# A minibinder against DNA-deoxyinosine glycosylase, mutation by mutation

The starting design was a 65-residue minibinder that lay with its fourth strand paired alongside a strand of its target, the DNA repair enzyme DNA-deoxyinosine glycosylase. Every structure and outcome here was computed, with predictions rather than experiments deciding each comparison.

Target sequence: MKIHSFPYFINSETEILILGTMPGAMSLAKQEYYANPRNHFWKILYTLFEALPIPANFQEKVQFLKSNKIGLWDVLENCERKGSLDIHIKNKKENDFVDLFSEFPSITKIIFNGKQSHLFFSKKFGQIEGITYFVMPSTSPANTMTFENKLKIWSSCFK

Starting binder: QYPDNRYGDFRRLRRTIDTRNNIITDIYVADDGSTTTRTITTTPKGPIITVTDDNDNDDDYYEDQ

Folding the sequences together gives this model.
Amino acid sequence: MKIHSFPYFINSETEILILGTMPGAMSLAKQEYYANPRNHFWKILYTLFEALPIPANFQEKVQFLKSNKIGLWDVLENCERKGSLDIHIKNKKENDFVDLFSEFPSITKIIFNGKQSHLFFSKKFGQIEGITYFVMPSTSPANTMTFENKLKIWSSCFK
Amino acid sequence: QYPDNRYGDFRRLRRTIDTRNNIITDIYVADDGSTTTRTITTTPKGPIITVTDDNDNDDDYYEDQ
């Protein structure tokens, strides 16, 4: 089955870009980034920025990212995926990052949500000059690290 | 820029330094016995900081099962 990722949320004030590989099944069904309530992504960010509780409305989450100069996208634009594992991705096509960092020069950090997103990005685009890469444990519920430990590790990306 | 104490209770078991490739690798253990590996690679284009758990296969899982 061919699947498509979402448009980015990046603007001229974005300092940190967070990249996953491709949205999961619940995110695709709802057409929202990280829609699975068991994914730690929103809980980590809202905890780190002292903005709990997490709102139900996705547009409020987008405004929260914007207010904190955080951008959001995924490495792949489309792919074919059998089952639920990123390693089973086939016929992939990356989003177009060629001119992105020139268009948005305020980006100084990329946080890869899981090592597979870094793998796909670096194989296609290498390392972008002047940008610090953080390859972080995936926020997915499939990653068995505790929320407390993920929170501590992810906090290092934001000072 | 990345102080070790920001990992809270994580205890560093080992550090290895690969000067040929400019890689520092730290292994931390949490109170529950799980391990975390942090690598810092210094490249001409900038640093790459990677943190993985003690089971590399966890990163292969689909994020929104």
């Amino acid at each position: 089955m061919k699947i498509h990722s979402f448009p980015y949320f990046i603007n001229s004030e974005t300092e940190i870009l967070i990249l996953g590989t491709m949205p999961g099944a619940m995110s695709l069904a709802k057409q929202e980034y990280y829609a699975n309530p068991r994914n730690h992504f929103w809980k980590i960010l809202y905890t780190l920025f002292e903005a709990l509780p997490i709102p139900a409305n996705f547009q409020e989450k987008v405004q929260f990212l914007k207010s904190n100069k955080i951008g959001l996208w995924d490495v792949l634009e489309n792919c074919e995926r059998k089952g639920s594992l990123d390693i089973h991705i086939k016929n992939k096509k990356e989003n177009d990052f060629v001119d992105l960092f020139s268009e948005f020069p305020s980006i100084t950090k990329i946080i890869f949500n899981g090592k597979q997103s870094h793998l796909f990005f670096s194989k296609k685009f290498g390392q972008i000059e002047g940008i610090t890469y953080f390859v972080m444990p995936s926020t997915s519920p499939a990653n068995t690290m505790t929320f407390e430990n993920k929170l501590k590790i992810w906090s290092s990306c934001f000072k | 820029q990345y102080p070790d104490n920001r990992y809270g209770d994580f205890r560093r078991l080992r550090r290895t330094i690969d000067t040929r490739n400019n890689i520092i690798t730290d292994i931390y253990v949490a109170d529950d016995g799980s391990t975390t590996t942090r690598t810092i690679t210094t490249t001409p284009k900038g640093p790459i900081i990677t943190v993985t758990d003690d089971n590399d296969n966890d990163d292969d899982y689909y994020e929104d099962q």

Binder residues Pro47, Ile49 and Val51 made the pairing through backbone hydrogen bonds to the target's Tyr133 and Val135. Nearby, the binder's Thr43, Lys45 and Ile48 gathered around a target loop at Gln127, while its Tyr7 and Phe10 rested on a target helix at Ile153. The binder's acidic tail trailed past the target's Lys115.

## The N-terminal loop and the target helix

The first design changed binder Arg6 to Pro, and the result was a gain in predicted affinity. The arginine had only grazed the target's Lys152, and the proline just brushed its Ser156. Elsewhere, binder Asp32 gained a hydrogen bond to target Asn149, and binder Tyr62 settled against target Ser138 and Ser140. Proline restricts the backbone, so it may have steadied the loop, and removing a positive charge near a lysine may also have helped. Pro6 was carried forward.

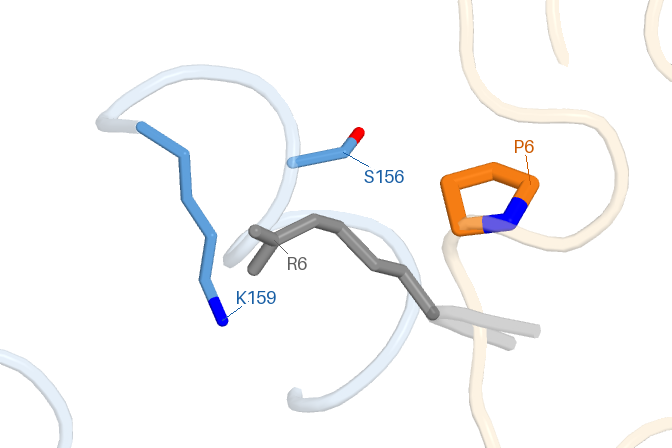
Arg6 to Pro beside target Ser156 and Lys159, with the old side chain in gray, the new one in orange and target residues in blue. Dashes in these pictures mark polar contacts in a single prediction; the text follows the consensus of the predictions, so the two can differ.

Replacing binder Phe10 with Asp was predicted to reduce affinity. The ring had covered Asn149, Lys152 and Ile153 on the target helix, whereas the aspartate found no lasting contact. Some contacts appeared elsewhere, but the binder also lost Asp9's salt bridge to Lys152, Thr36's packing against Ile153 and Thr43's hydrogen bond to Gln127. A short, charged side chain was probably a poor cover for this partly nonpolar surface, and Phe10 stayed.

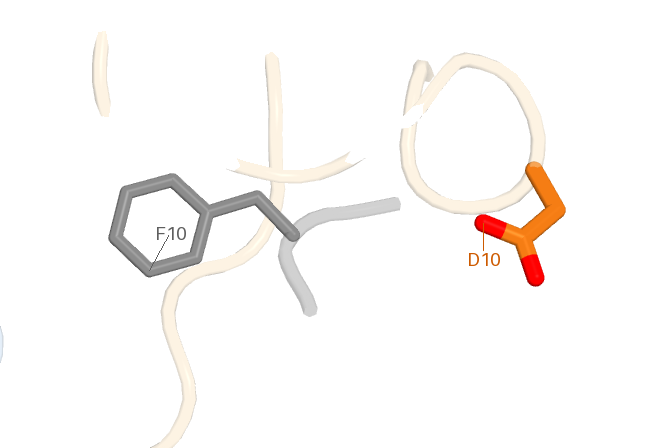
Phe10 to Asp, with the old binder laid onto the new pose and no target residue near enough to draw.

## Around the target's Gln127 and Ile153

With Lys45 changed to Asp, the binder was expected to bind far more loosely than the best design so far. The lysine had lain against target Gln127 and Glu129, with a backbone hydrogen bond to target Gly130. The mutant could not be placed reliably on the target, so there were no new contacts to compare. One plausible cause was repulsion between the aspartate and Glu129, both negatively charged. The mutation was dropped.

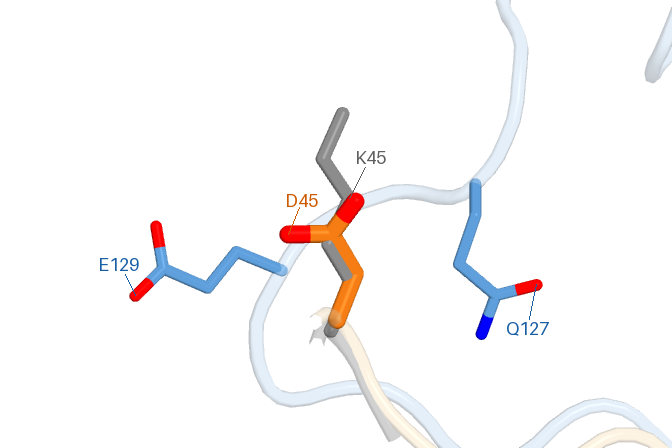
Lys45 to Asp, shown with target Gln127 and Glu129.

Mutating binder Tyr7 to Phe brought a rise in predicted affinity. The ring kept its contact with target Ile153 and now also met Ser156. The binder's Lys45 gained a hydrogen bond to the backbone of target Gln127, although its Val51 parted from target Met136 and its Tyr62 from target Ser138 and Ser140. Phenylalanine is tyrosine without the hydroxyl, a group that is costly to bury unpaired, so the plain ring may have fitted the helix more comfortably. Phe7 joined Pro6 in the best design so far.

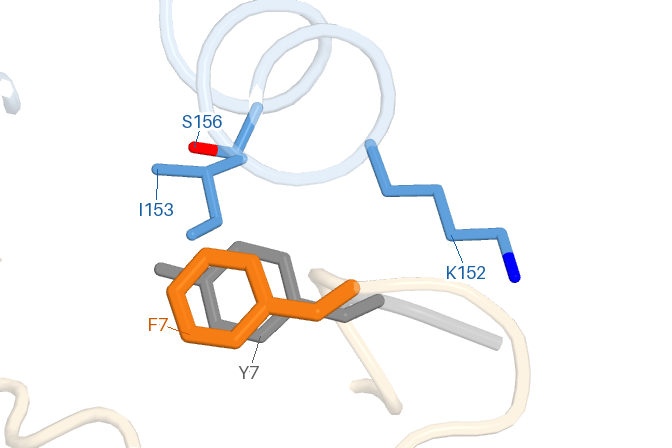
Tyr7 to Phe, shown with target Lys152, Ile153 and Ser156.

The binder's Ile48 to Val substitution lowered computed affinity. Isoleucine had spanned target Tyr133 and Gln127, but valine, one carbon smaller, reached only Tyr133. Binder Thr43 and Lys45 also lost their hydrogen bonds to Gln127, while binder Val51 regained target Met136. The extra carbon may have helped hold Gln127 where its other partners could reach it. Ile48 was retained.

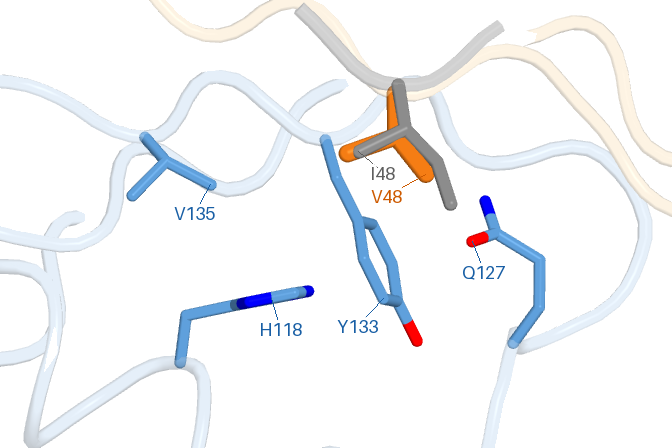
Ile48 to Val among target His118, Gln127, Tyr133 and Val135.

## The pairing strand and the acidic tail

The next design combined Thr50 to Val with Glu63 to Asp, and this binder was predicted to hold the target more tightly. Position 50, in the pairing strand, lay against target Val135 before and after. Valine has nearly the shape of threonine, with a methyl replacing the hydroxyl, which should suit a nonpolar neighbor. In the tail, Glu63 had skimmed target Asn36, Asn39, Ser140 and Pro141, while Asp63 only brushed target Ser84. The valine offered the simpler chemical explanation, but neither mutation was tried alone, so the credit belonged to the pair. Both were carried forward.

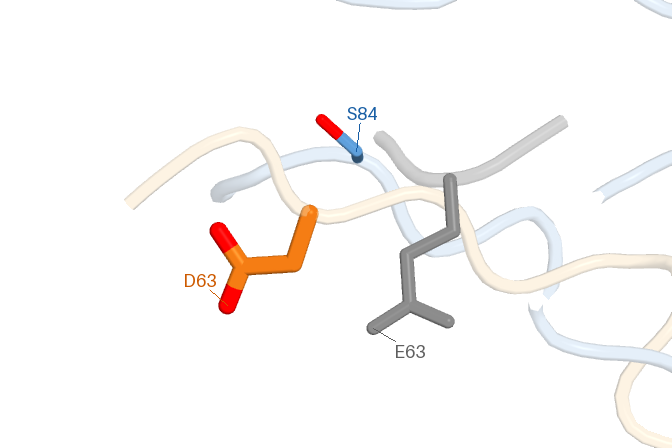
Glu63 to Asp near target Ser84, with the old binder laid onto the new pose.

Changing binder Asn57 to Tyr left predicted affinity about level with the best design so far. The asparagine had made only glancing contact with target Lys115, and the tyrosine found no steady partner. Binder Asp64 picked up a hydrogen bond to the backbone of target Ala25, with no evident benefit. A larger side chain apparently added little where it had nothing to rest on, and Asn57 stayed.

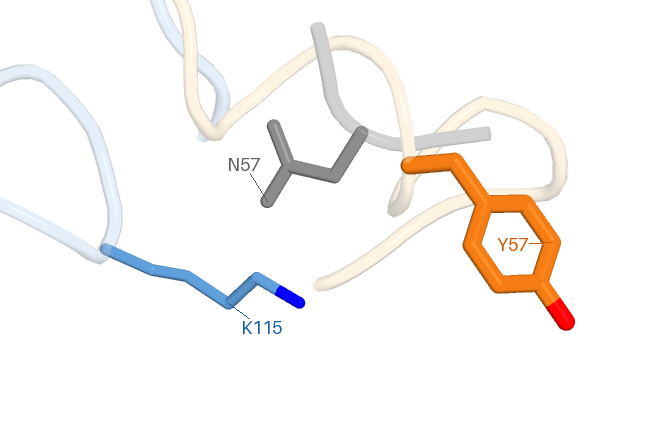
Asn57 to Tyr, shown with target Lys115.

Together, the binder mutations Asp59 to Ser and Asp60 to Phe reduced modelled affinity. Position 59 gave up faint contacts with target Asp86 and Gln116, and Phe60 settled against those same residues, where Asp60 had held nothing. Meanwhile, binder Val51 lost its contact with target Pro137, and binder Asn55 its hydrogen bond to target Thr144. The new ring may have pulled the tail into a less favorable path, or the lost negative charges may have mattered. Neither mutation was kept.

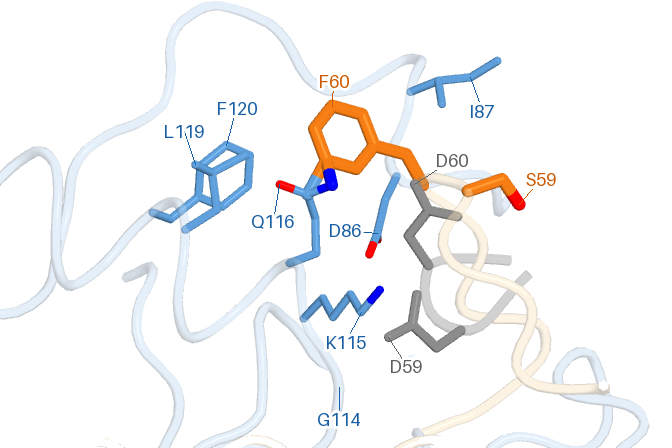
Asp59 to Ser and Asp60 to Phe, with target residues including Asp86, Lys115 and Gln116.

## The strands facing the target's Met145 and Ile153

As for Thr36 to Ile, in the binder's third strand, the design was expected to bind about as tightly as the best so far. Both side chains leaned on target Ile153. Binder Asp64 gained a contact with target Asn36, while the binder's Val51 and Asn55 again let go of target Pro137 and Thr144. Losing those contacts therefore did not always mean a worse prediction, although a more hydrophobic residue at position 36 might have offset the cost. Thr36 remained.

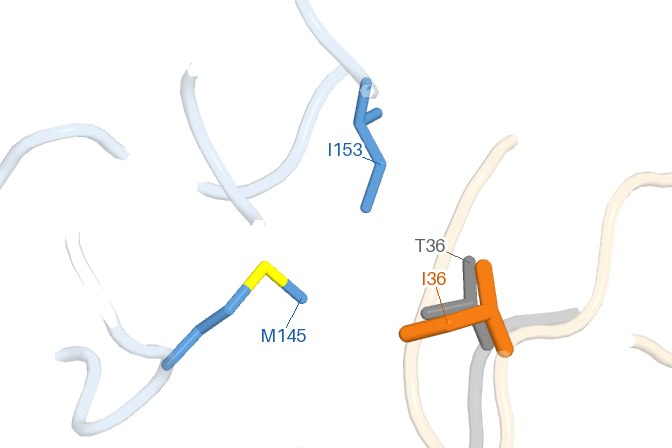
Thr36 to Ile, shown with target Met145 and Ile153.

A binder carrying both Ser34 to Asn and Asp53 to His showed a loss of predicted affinity. Ser34 had lightly touched target Asn149, and Asn34 made no lasting contact. His53 rested on target Met145, just as the aspartate had. These small differences did not explain the loss or show which mutation caused it, and both were left behind.

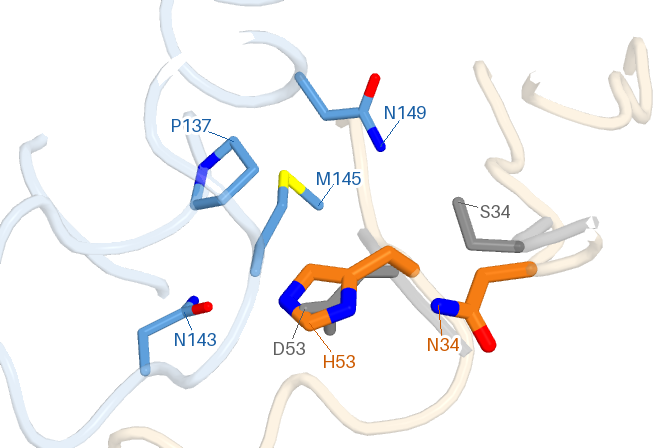
Ser34 to Asn and Asp53 to His, with target Pro137, Asn143, Met145 and Asn149.

## The loops at either end of the pairing strand

The binder's Asp58 to Ala substitution was essentially neutral for computed affinity. Neither residue made steady contact with the target, which suggested that this particular charge contributed little to the interface. The best design so far kept Asp58.

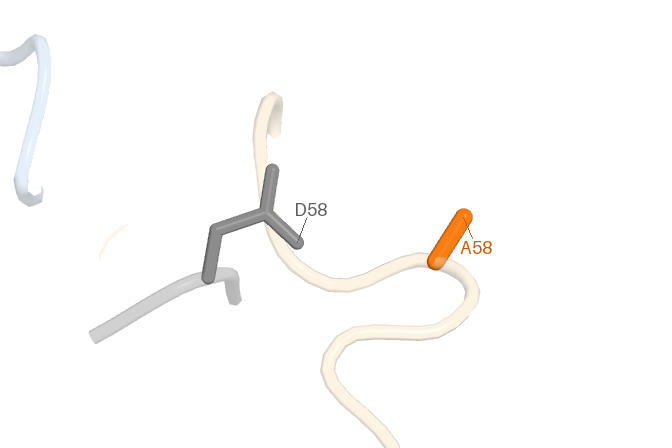
Asp58 to Ala, with the old binder overlaid on the new pose and no target residue close enough to show.

With Lys45 changed to Leu, the binder was predicted to bind much like the best design so far. Leucine reproduced the lysine's packing against target Gln127 and Glu129 and kept the backbone hydrogen bond to target Gly130. A positive charge thus appeared unnecessary here. The earlier aspartate more likely suffered from its negative charge, or from having too little hydrocarbon to lie along the loop. Lys45 stayed in place.

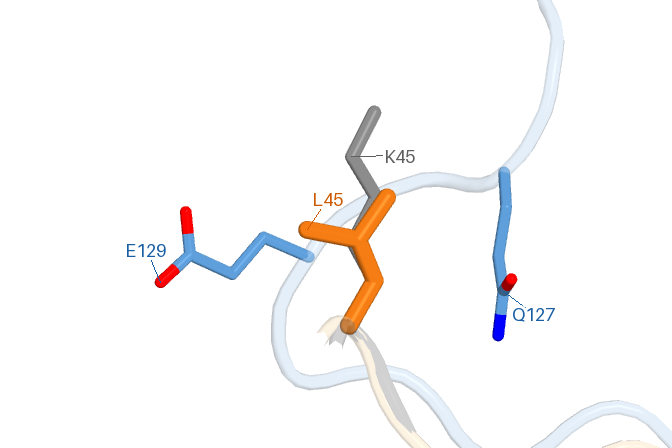
Lys45 to Leu, shown with target Gln127 and Glu129.

Pairing Ala30 to Gly, in the binder's second strand, with Asp60 to Phe in its tail gave a drop in predicted affinity. Glycine lost the alanine's slight contact with target Asn149, and Phe60 this time only grazed target Leu85 and Ala142. Binder Val51 also came away from target Pro137. Glycine tends to destabilize strands, which may have contributed. Both designs containing Phe60 had now fared worse, casting suspicion on it, but each had carried another mutation too. The pair was discarded.

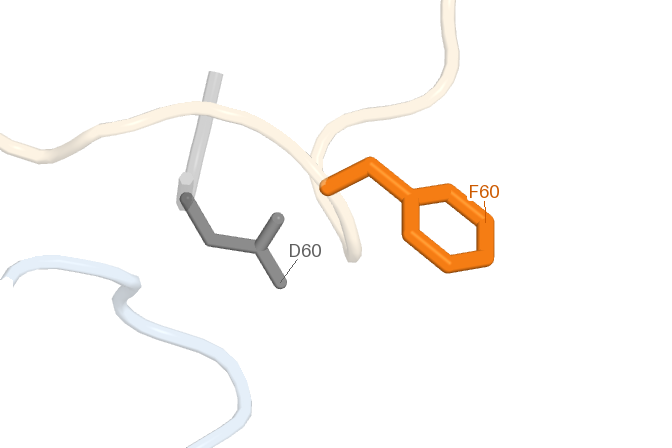
Asp60 to Phe, with the old binder laid onto the new pose and no target residue within drawing range.

## The tail's aromatic residues

Substituting Trp for binder Tyr61 had little effect on modelled affinity. The tyrosine had no stable contact in the best design so far, whereas the larger tryptophan reached target Gln116. If the tail was flexible, the cost of holding it still may have cancelled the benefit of that contact. Tyr61 was retained.

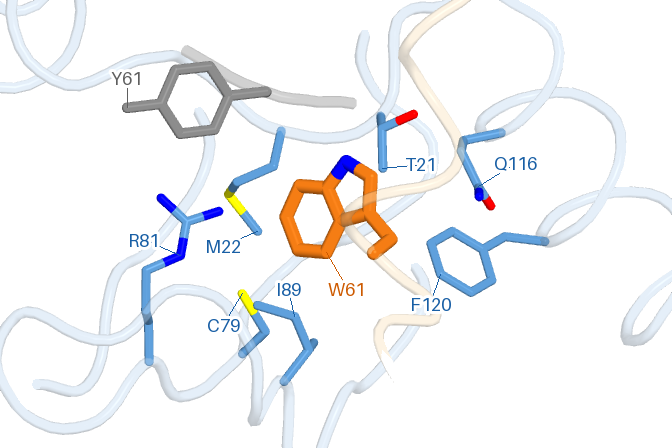
Tyr61 to Trp, with the old binder overlaid on the new pose and target residues including Arg81, Gln116 and Phe120.

With Asp59 changed to Glu and Tyr62 to Leu, the binder was again expected to bind about as well as the best design so far. Glu59 lost the aspartate's light contacts with target Asp86 and Gln116. Tyr62 had merely skimmed target Gly24 and Leu85, but Leu62 nestled among target Thr21, Met22, Arg81 and Asp86 and formed a backbone hydrogen bond with target Ser84. The contacts did not explain why this closer fit brought no gain. Neither mutation was adopted.

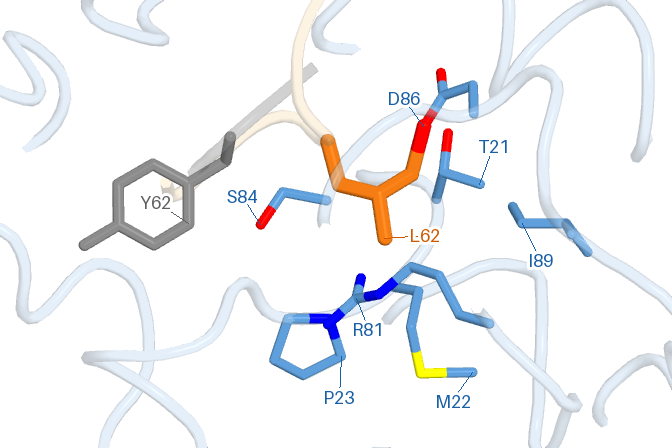
Tyr62 to Leu near target Thr21, Met22, Arg81, Ser84 and Asp86, with the old binder laid onto the new pose.

## The pairing strand beside the target's Tyr133

Changing binder Ile48 to Phe produced a large loss of predicted affinity. The ring still touched target Tyr133, but it met target His118 in place of Gln127. Both the smaller valine and the larger phenylalanine had therefore lost Gln127 and fared worse. Hydrophobicity alone seemed insufficient here, and the rigid ring may also have crowded the paired strands. Ile48 stayed.

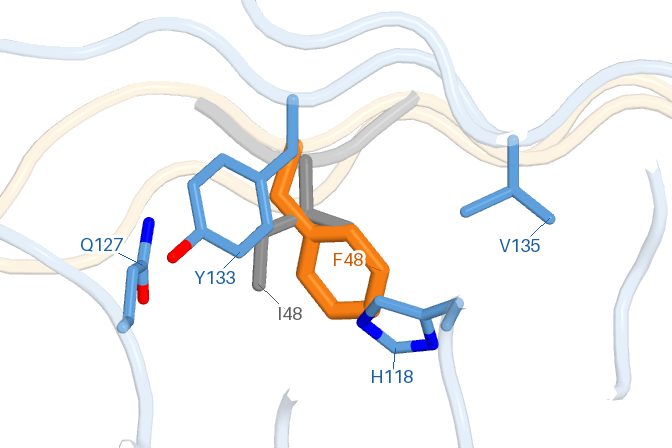
Ile48 to Phe among target His118, Gln127, Tyr133 and Val135.

## The whole interface

The best design overall carried Arg6 to Pro, Tyr7 to Phe, Thr50 to Val and Glu63 to Asp. Its predicted binding was far better than that of the starting design, and its interface was modelled with confidence.

Final binder: QYPDNPFGDFRRLRRTIDTRNNIITDIYVADDGSTTTRTITTTPKGPIIVVTDDNDNDDDYYDDQ

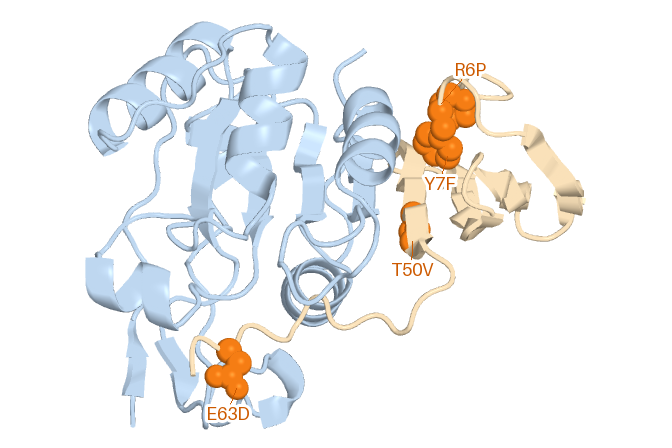
The final complex, with the target in pale blue, the binder in pale orange and the side chains that differ from the start as orange spheres.

The predictions favored a binder whose residues 47 to 51 paired, backbone to backbone, with the target strand at Tyr133 and Val135. Isoleucine was the best residue tried at binder position 48, where it reached both Tyr133 and Gln127. Valine at position 50 suited target Val135, though its benefit was seen only together with Asp63. Just before the strand, binder position 45 accepted lysine or leucine, both able to lay hydrocarbon along the target loop.

Against the target helix around Ile153, the predictions favored phenylalanines at binder positions 7 and 10, with proline at position 6. Polar contacts bordered this patch, from binder Asp9 to target Lys152 and from binder Asp32 to target Asn149.

The clearest things to avoid in the binder were aspartate at position 45 and phenylalanine at 48, followed by aspartate at 10 and valine at 48. Designs that added aromatic bulk to the tail brought no predicted gain, even when they made new contacts. What the predictions favored was a well-fitted pairing strand, with nonpolar rings covering the neighboring helix.